Interviewer: The target is the DNA mismatch repair protein MutT from Bacillus.

Target sequence: MGYIEDMRQLVGNRPLILVGAHVIIINEKNELLLQLRSEKNIWCIPGGALECGESLEETAKREIYEETGLITEDLQFFHMFSGTDFFSIYPNGDQVYGVMAVYVCHHFHGSLQVDKQESKDLRFYSFDTLPETLAPQHKLILPLINGLTINKGCPAD

Starting binder: MERYTLTIPVIFYDRGGGRRRPRYVLELLDGPEATIEDITREEAREIEERVIREALEVMERNPEIDYVDLYFQVEAEDGRIKREYFALRRR

Predicted complex (target, then binder):
């Protein structure tokens, strides 16, 4: 049983502060990986919640592997987001103040393989043609991403 | 009894302060990725546990390795998949 499930049994719908890690995965064409969630037709930057005993980097690696089948080779911390813009009320009444750690990854391997229980689709998008149904909180991150150098060079070794 | 395929695509060995590279695997595996087909779920779990133990032994023998990433995928005959990730780190 996971940390969040354990806490919900103790506190019900009351607000929890949950920390998560998300990864901006950028391929050689400078396209961003997005995940279409199974429960909604909303595209998201892939990631998920921190579990007890993990570092945020470990959460990032685990969630990306679990959700996409990709193995991230080089994670670079980009930004931390929090505050009232990252408050959510879920359909079941659960309340969350999210703290979102965002990493950037330019080096990865493996093949995208959709886990149909988690996602309807996984797709790389050009920054010029991002889907309109992108998650609202993730839209707040995107203006900052344009400065992340969509460059032709390799990341530092 | 339902049969499964266990895949272990890459096992990282982090070389203190260095860049992680998706290269070598433990002695149990023949190369950077192993696929073991036509096994039970219990057999897959046993192999996973052996890989974890071998990774810990490698860390004990090699002081320069301070971090290991282990990746597992188990696929059922009907195509259902489960992926697991484990991090092993030196304290």
């Amino acid at each position: 049983m996971g940390y969040i499930e354990d806490m919900r049994q103790l506190v019900g719908n009351r607000p929890l502060i949950l920390v998560g890690a998300h990864v901006i995965i950028i391929n050689e064409k400078n396209e961003l990986l997005l995940q279409l969630r199974s429960e909604k037709n909303i595209w998201c930057i892939p990631g998920g919640a921190l579990e007890c005993g993990e570092s945020l980097e470990e959460t990032a690696k685990r969630e990306i592997y679990e959700e996409t089948g990709l193995i991230t080779e080089d994670l670079q911390f980009f930004h931390m987001f929090s505050g009232t813009d990252f408050f959510s009320i879920y359909p079941n009444g659960d309340q969350v103040y999210g703290v979102m750690a965002v990493y950037v990854c330019h080096h990865f391997h493996g093949s995208l393989q959709v886990d149909k229980q988690e996602s309807k689709d996984l797709r790389f998008y050009s920054f010029d043609t991002l889907p309109e149904t992108l998650a609202p909180q993730h839209k707040l991150i995107l203006p900052l991403i344009n400065g992340l150098t969509i460059n032709k060079g390799c990341p530092a070794d | 009894m339902e049969r499964y395929t266990l895949t272990i695509p890459v096992i990282f060995y982090d070389r203190g302060g260095g860049r992680r590279r998706p290269r070598y695997v433990l002695e149990l595996l023949d190369g950077p990725e192993a696929t073991i087909e036509d096994i039970t779920r219990e057999e897959a779990r046993e192999i996973e546990e052996r890989v974890i133990r071998e990774a810990l032994e490698v860390m004990e023998r090699n002081p320069e390795i301070d971090y290991v990433d282990l990746y597992f995928q188990v696929e059922a005959e009907d195509g259902r998949i489960k992926r697991e990730y484990f991090a092993l780190r030196r304290r």

Designer: The structures and effects discussed here come from a structural model, so they are plausible predictions that remain unverified.

Interviewer: The first candidate is P9V+A87P. Binder P9 rests against target I71, and binder A87 against target E58. What happens?

Designer: The pair is predicted to strengthen binding and becomes the incumbent. V9 and P87 keep the same partners, although binder R89 loses a hydrogen bond to the backbone of target G53. Valine suits a strand and a greasy neighbour like isoleucine, which may help, but neither substitution can be credited alone.

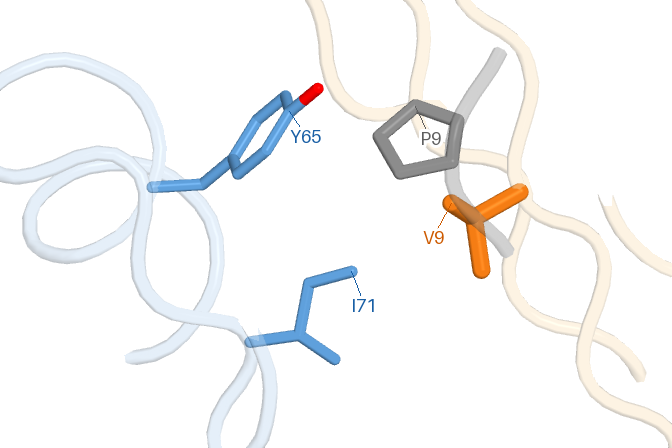
P9V near target Y65 and I71, with the old side chain gray, the new one orange and target residues blue. Only one of the repeated predictions is pictured each time, with dashes for its possible hydrogen bonds; some don't hold up in repeat predictions, and the text doesn't count them.

Interviewer: What about I81A+Y85R? Binder I81 leans on target Q113, while Y85 lies across target E58, K61 and R62.

Designer: This is predicted to weaken binding greatly, and the model no longer places the binder reliably. The tyrosine ring probably covers the carbon stems of those three charged residues, whereas arginine brings positive charge beside target K61 and R62. Alanine also offers less surface.

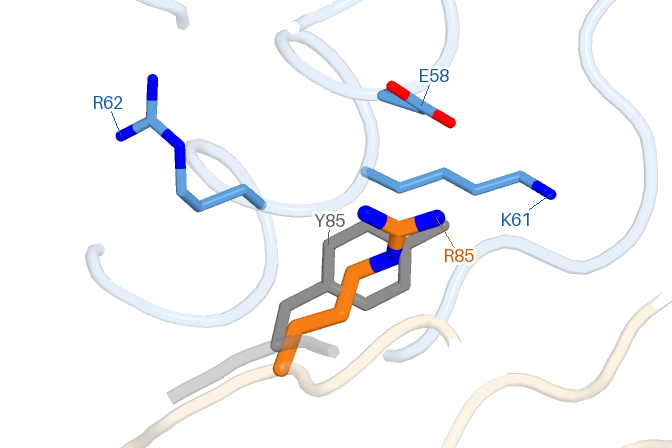
Y85R with target E58, K61 and R62.

Interviewer: In E33R+Q73M, binder E33 starts with a hydrogen bond to target H109, and Q73 grazes target Y65 and Q113.

Designer: Predicted binding is essentially unchanged, so the incumbent stays. R33 finds no lasting partner, M73 touches as lightly as the glutamine, and binder I81 gains contact with target D115. The bond to H109 looks dispensable.

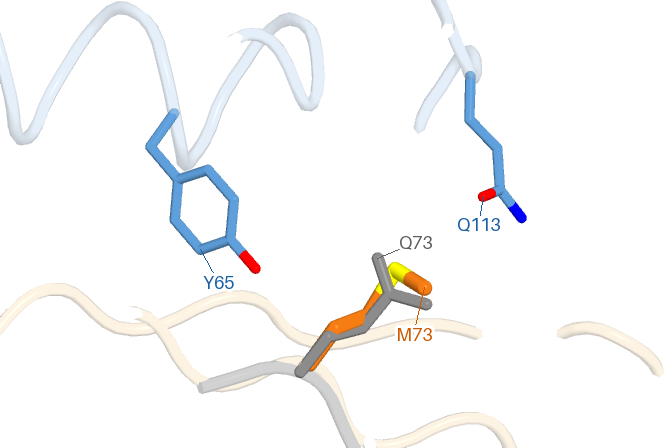
Q73M beside target Y65 and Q113.

Interviewer: Take Y13A+E33H+R83L. Binder Y13 brushes target E73, and E33 bonds to target H109. R83 lies against target Y65, E66 and G69, hydrogen bonding to the backbone of Y65, E66 and Q113.

Designer: Together they are predicted to weaken binding severely, leaving no dependable arrangement of the complex. I suspect R83L, though it is not isolated. Arginine can donate hydrogen bonds to several backbone carbonyls where the target's helix ends, and leucine can donate none from its side chain.

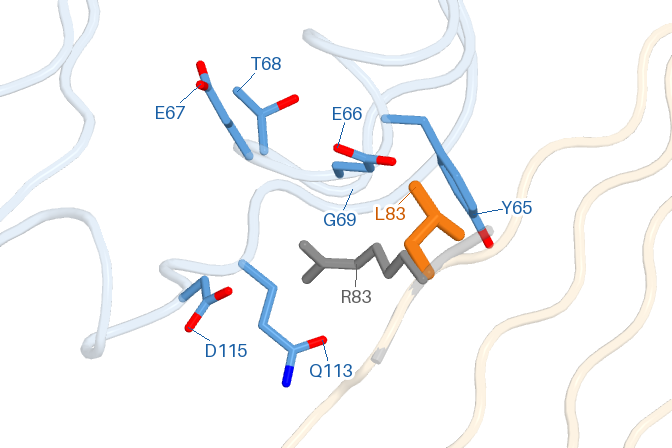
R83L overlaid on the earlier pose, with target Y65, E66, G69 and Q113.

Interviewer: How does D69Y+Q73E+Y85L fare? Binder D69 forms a salt bridge with target K61, Q73 skims target Y65 and Q113, and Y85 covers target E58, K61 and R62.

Designer: The model predicts much weaker binding and cannot settle on a placement. Tyrosine at 69 cannot supply the lysine's countercharge, and leucine at 85 lacks the broad, flat ring. Both losses involve target K61, so they may compound.

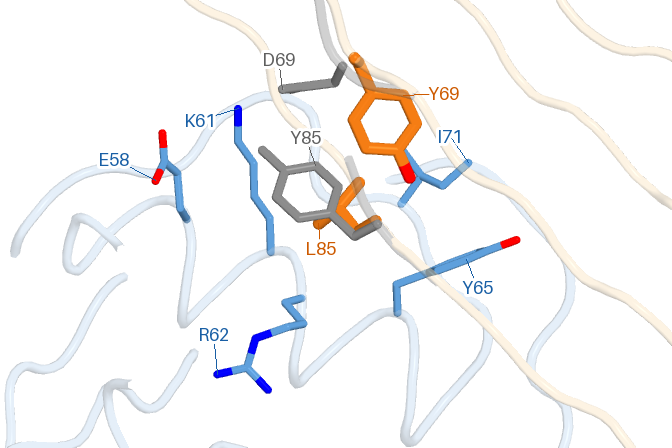
Y85L and D69Y overlaid on the earlier pose, with target E58, K61, R62, Y65 and I71.

Interviewer: And I11S+E84M? Binder I11 only just reaches target I71, and E84 only just reaches target Y65.

Designer: They are predicted to weaken binding sharply, with the docking left uncertain. Such faint contacts do not explain it. Possibly serine removes hydrophobic bulk that supports the binder's own fold.

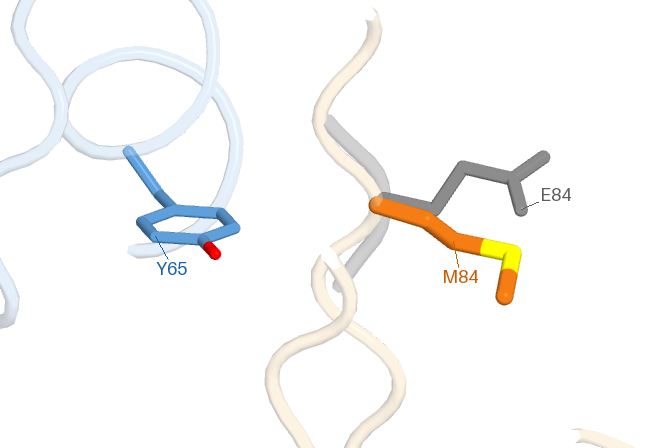
E84M overlaid on the earlier pose, near target Y65.

Interviewer: Next is Y71M+F72I+I81T. Binder Y71 sits against target Y65 and I71, the backbone of F72 hydrogen bonds to target Y65, and I81 meets target Q113.

Designer: A large weakening is predicted, and no trustworthy binding geometry emerges. Flexible methionine may be a poor replacement for a ring that spans two hydrophobic target residues. The other two substitutions could contribute as well.

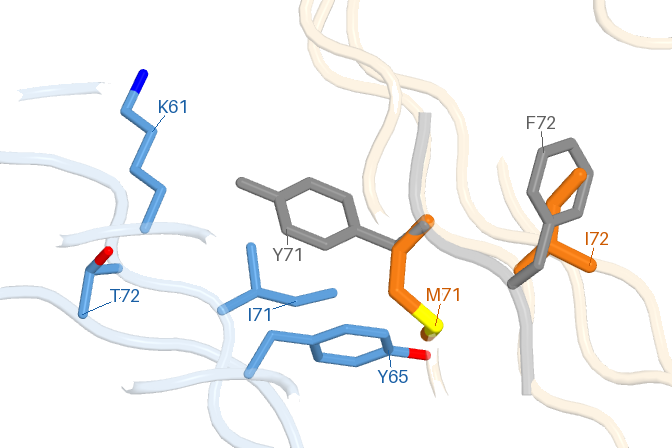
Y71M and F72I overlaid on the earlier pose, with target K61, Y65, I71 and T72.

Interviewer: Consider F72I+I81V+E84Q. Binder F72 has that backbone bond to target Y65, E84 grazes the same tyrosine, and I81 rests on target Q113.

Designer: This is predicted to weaken binding, though less drastically, and the incumbent remains. I72 loses the hydrogen bond and, like Q84, merely brushes target Y65, while V81 hardly reaches target Q113. Isoleucine has the same backbone groups as phenylalanine, so the lost bond suggests a shift in the strand.

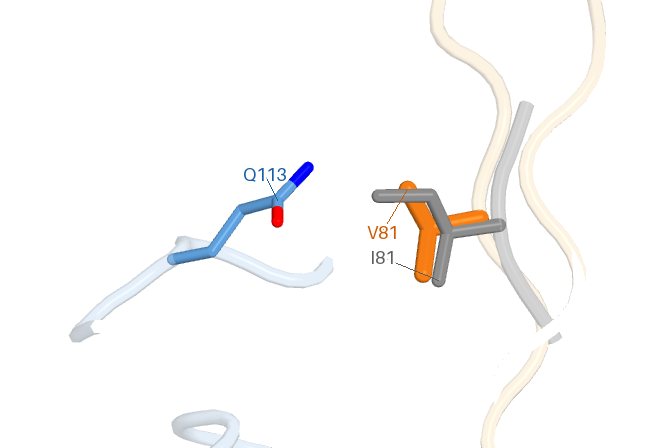
I81V next to target Q113.

Interviewer: What of D69E+Y71D? Binder D69 pairs with target K61, and Y71 contacts target Y65 and I71.

Designer: Binding is predicted to weaken greatly, and the binder's position becomes unclear. Glutamate preserves the charge at 69, although its extra length could matter. The likelier cause is aspartate at 71, which puts a small charged group against a hydrophobic patch.

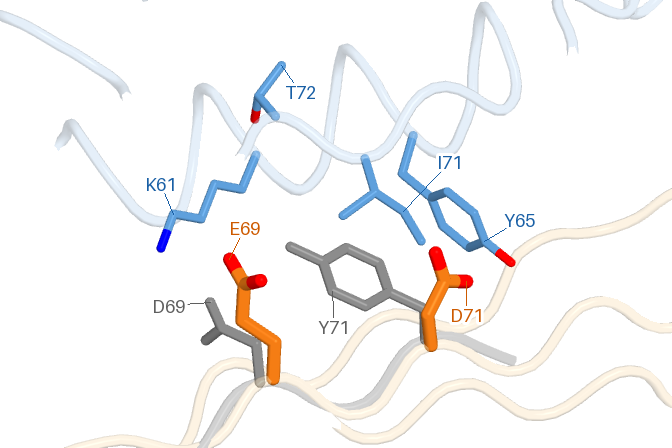
Y71D and D69E overlaid on the earlier pose, with target K61, Y65, I71 and T72.

Interviewer: Then there is Y71E+E84A+Y85N. Binder Y71 lies on target Y65 and I71, E84 lightly touches target Y65, and Y85 spans target E58, K61 and R62.

Designer: The prediction is far weaker binding, without a credible docked structure. Both rings give way to smaller polar groups, which probably strips out much of the buried surface.

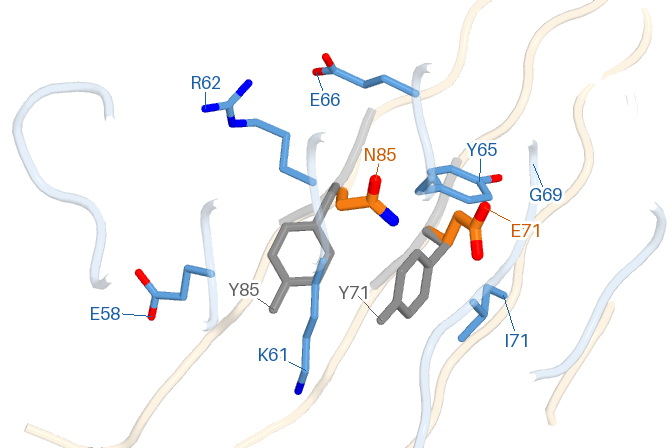
Y85N and Y71E overlaid on the earlier pose, with target E58, K61, R62, Y65 and I71.

Interviewer: How about Y13Q+R83Q+P87Y? Binder Y13 skims target E73, R83 bonds to the backbone of target Y65, E66 and Q113, and P87 touches target E58.

Designer: These are predicted to weaken binding heavily, and the model is unsure where the binder sits. Glutamine can donate hydrogen bonds, but it is shorter than arginine and uncharged, so it may not bridge those carbonyls. Tyrosine at 87 might also crowd the helix.

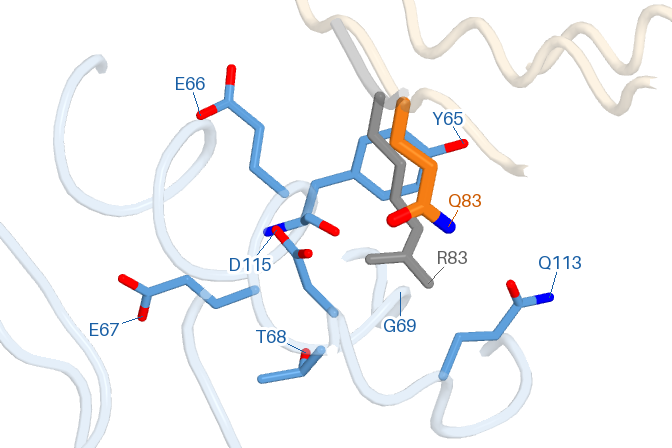
R83Q with target Y65, E66, G69 and Q113.

Interviewer: Now I11L+P32D+E48R. Binder I11 grazes target I71, while P32 and E48 have no regular target partner.

Designer: The combination is predicted to strengthen binding, and it becomes the incumbent. L11 lightly touches target I71 and E73, and D32 and R48 make no lasting contact. Elsewhere, binder R19 gains a salt bridge with target E73. That could explain the gain, but any effect on that loop is indirect, and I cannot assign it to one substitution.

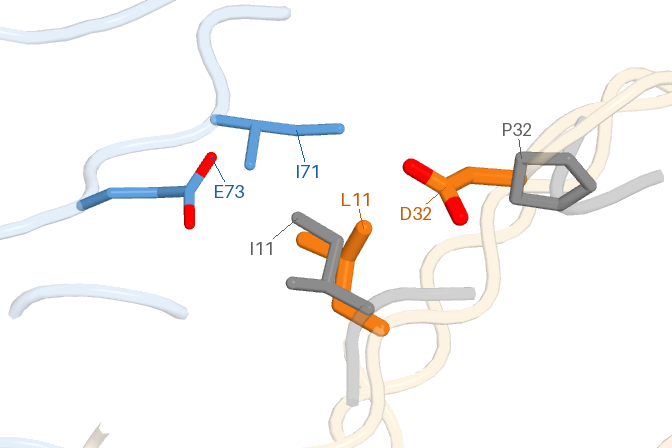
I11L and P32D, with target I71 and E73.

Interviewer: What does Q73N+I81P do? Binder Q73 brushes target Y65 and Q113, and I81 lies against Q113.

Designer: Predicted binding holds about level, so the pair is not kept. N73 retains the light contacts and P81 loses steady touch with the target, while binder R83 gains hydrogen bonds to target Q113 and the backbone of Y65. Those may compensate. Isoleucine at 81 seems replaceable, which points toward its companion substitutions in the earlier losses.

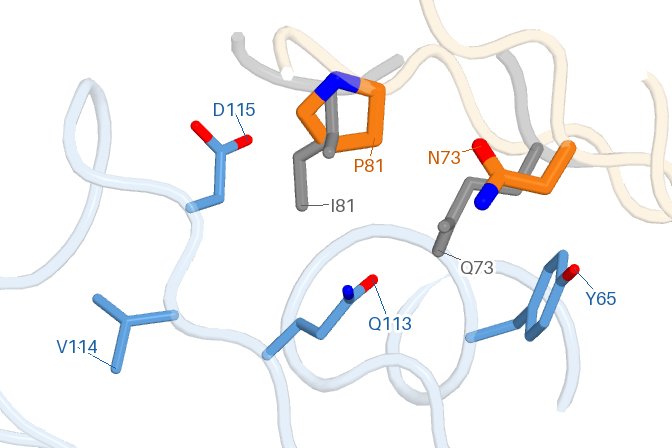
I81P and Q73N with target Y65, Q113, V114 and D115.

Interviewer: And E75Q+F86H? Binder E75 just reaches target Q113, and F86 has no consistent target contact.

Designer: No real change in binding is predicted, and the incumbent stands. Q75 still grazes target Q113 and H86 still has no partner, so the interface probably asks little of either position.

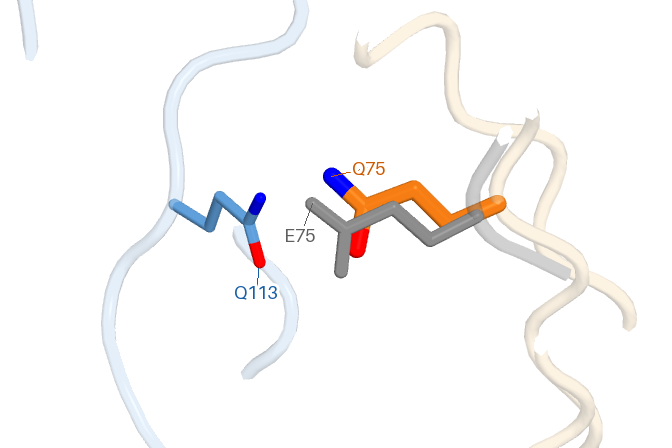
E75Q near target Q113.

Interviewer: Take Y85W+R89Q. Binder Y85 covers target E58, K61 and R62. R89 rests on target E58 and forms a salt bridge with it, close to the like charge of target K61.

Designer: This is predicted to weaken binding substantially. W85 keeps the same three neighbours, but Q89 loses its hold on the target. Binder P87 also leaves target E58, and the salt bridge from binder R19 to target E73 disappears. New hydrogen bonds from binder Q73 and E75 to target Q113, and contact between binder R80 and target Q117, do not compensate. The lost charge or the larger ring may tilt the binder.

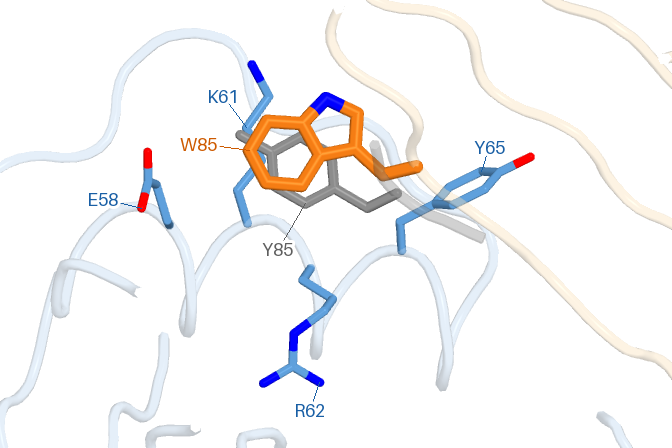
Y85W with target E58, K61, R62 and Y65.

Interviewer: What about G17N+L28Y? Both binder residues are in loops, without regular target contacts.

Designer: Binding is predicted to stay much the same, and the incumbent is retained. Neither N17 nor Y28 engages the target, which likely explains the indifference.

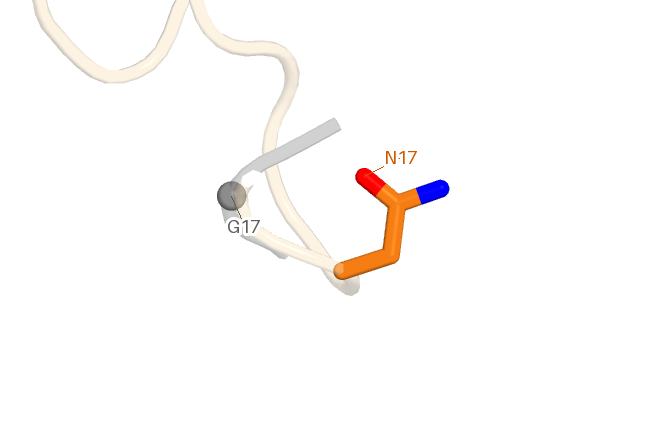
G17N, with no target residue close enough to draw.

Interviewer: Consider D69N+F72R. Binder D69 makes the salt bridge to target K61, and F72 the backbone bond to target Y65.

Designer: The model predicts a steep weakening of binding and finds no convincing placement. Asparagine keeps roughly the shape of aspartate but loses the charge. Arginine at 72 might also disturb the strand, so the salt bridge is not tested alone.

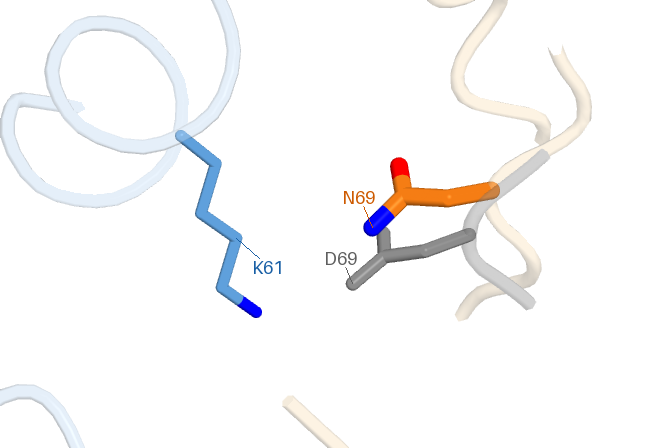
D69N overlaid on the earlier pose, beside target K61.

Interviewer: Which design comes out best overall?

Designer: The one carrying P9V+A87P and I11L+P32D+E48R. It is predicted to bind far more strongly than the start, and the model is confident of its interface.

Final binder: MERYTLTIVVLFYDRGGGRRRPRYVLELLDGDEATIEDITREEAREIRERVIREALEVMERNPEIDYVDLYFQVEAEDGRIKREYFPLRRR

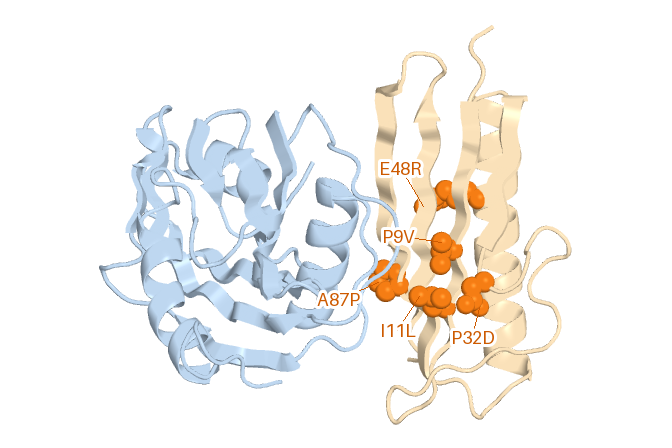
The whole final complex, with the target pale blue, the binder pale orange and side chains that differ from the start as orange spheres.

Interviewer: So what does this target want from a binder?

Designer: The predictions favor a sheet laid against the target helix that carries E58 to E66, and against the following loop. Binder Y71 and V9 give hydrophobic cover to target I71, with Y71 also meeting target Y65, and binder Y85 spreads over target E58, K61 and R62. Binder R83 supplies a long hydrogen bond donor for the backbone of target E66 and Q113, while the backbone of binder F72 bonds to target Y65.

Around these, the model favors complementary charges: binder D69 for target K61, R89 for target E58, and R19 for target E73, which binder Y13 also hydrogen bonds. Compact P87 fits against target E58, and binder position 11 fares best with a hydrophobic residue. Binder positions 17, 28, 33, 73, 75, 81 and 86 each tolerate at least one replacement.

Since substitutions always come in groups, individual roles remain inferences. Still, the predictions argue against replacing either central tyrosine, shortening R83, exchanging F72, or removing the charge at binder positions 69 and 89.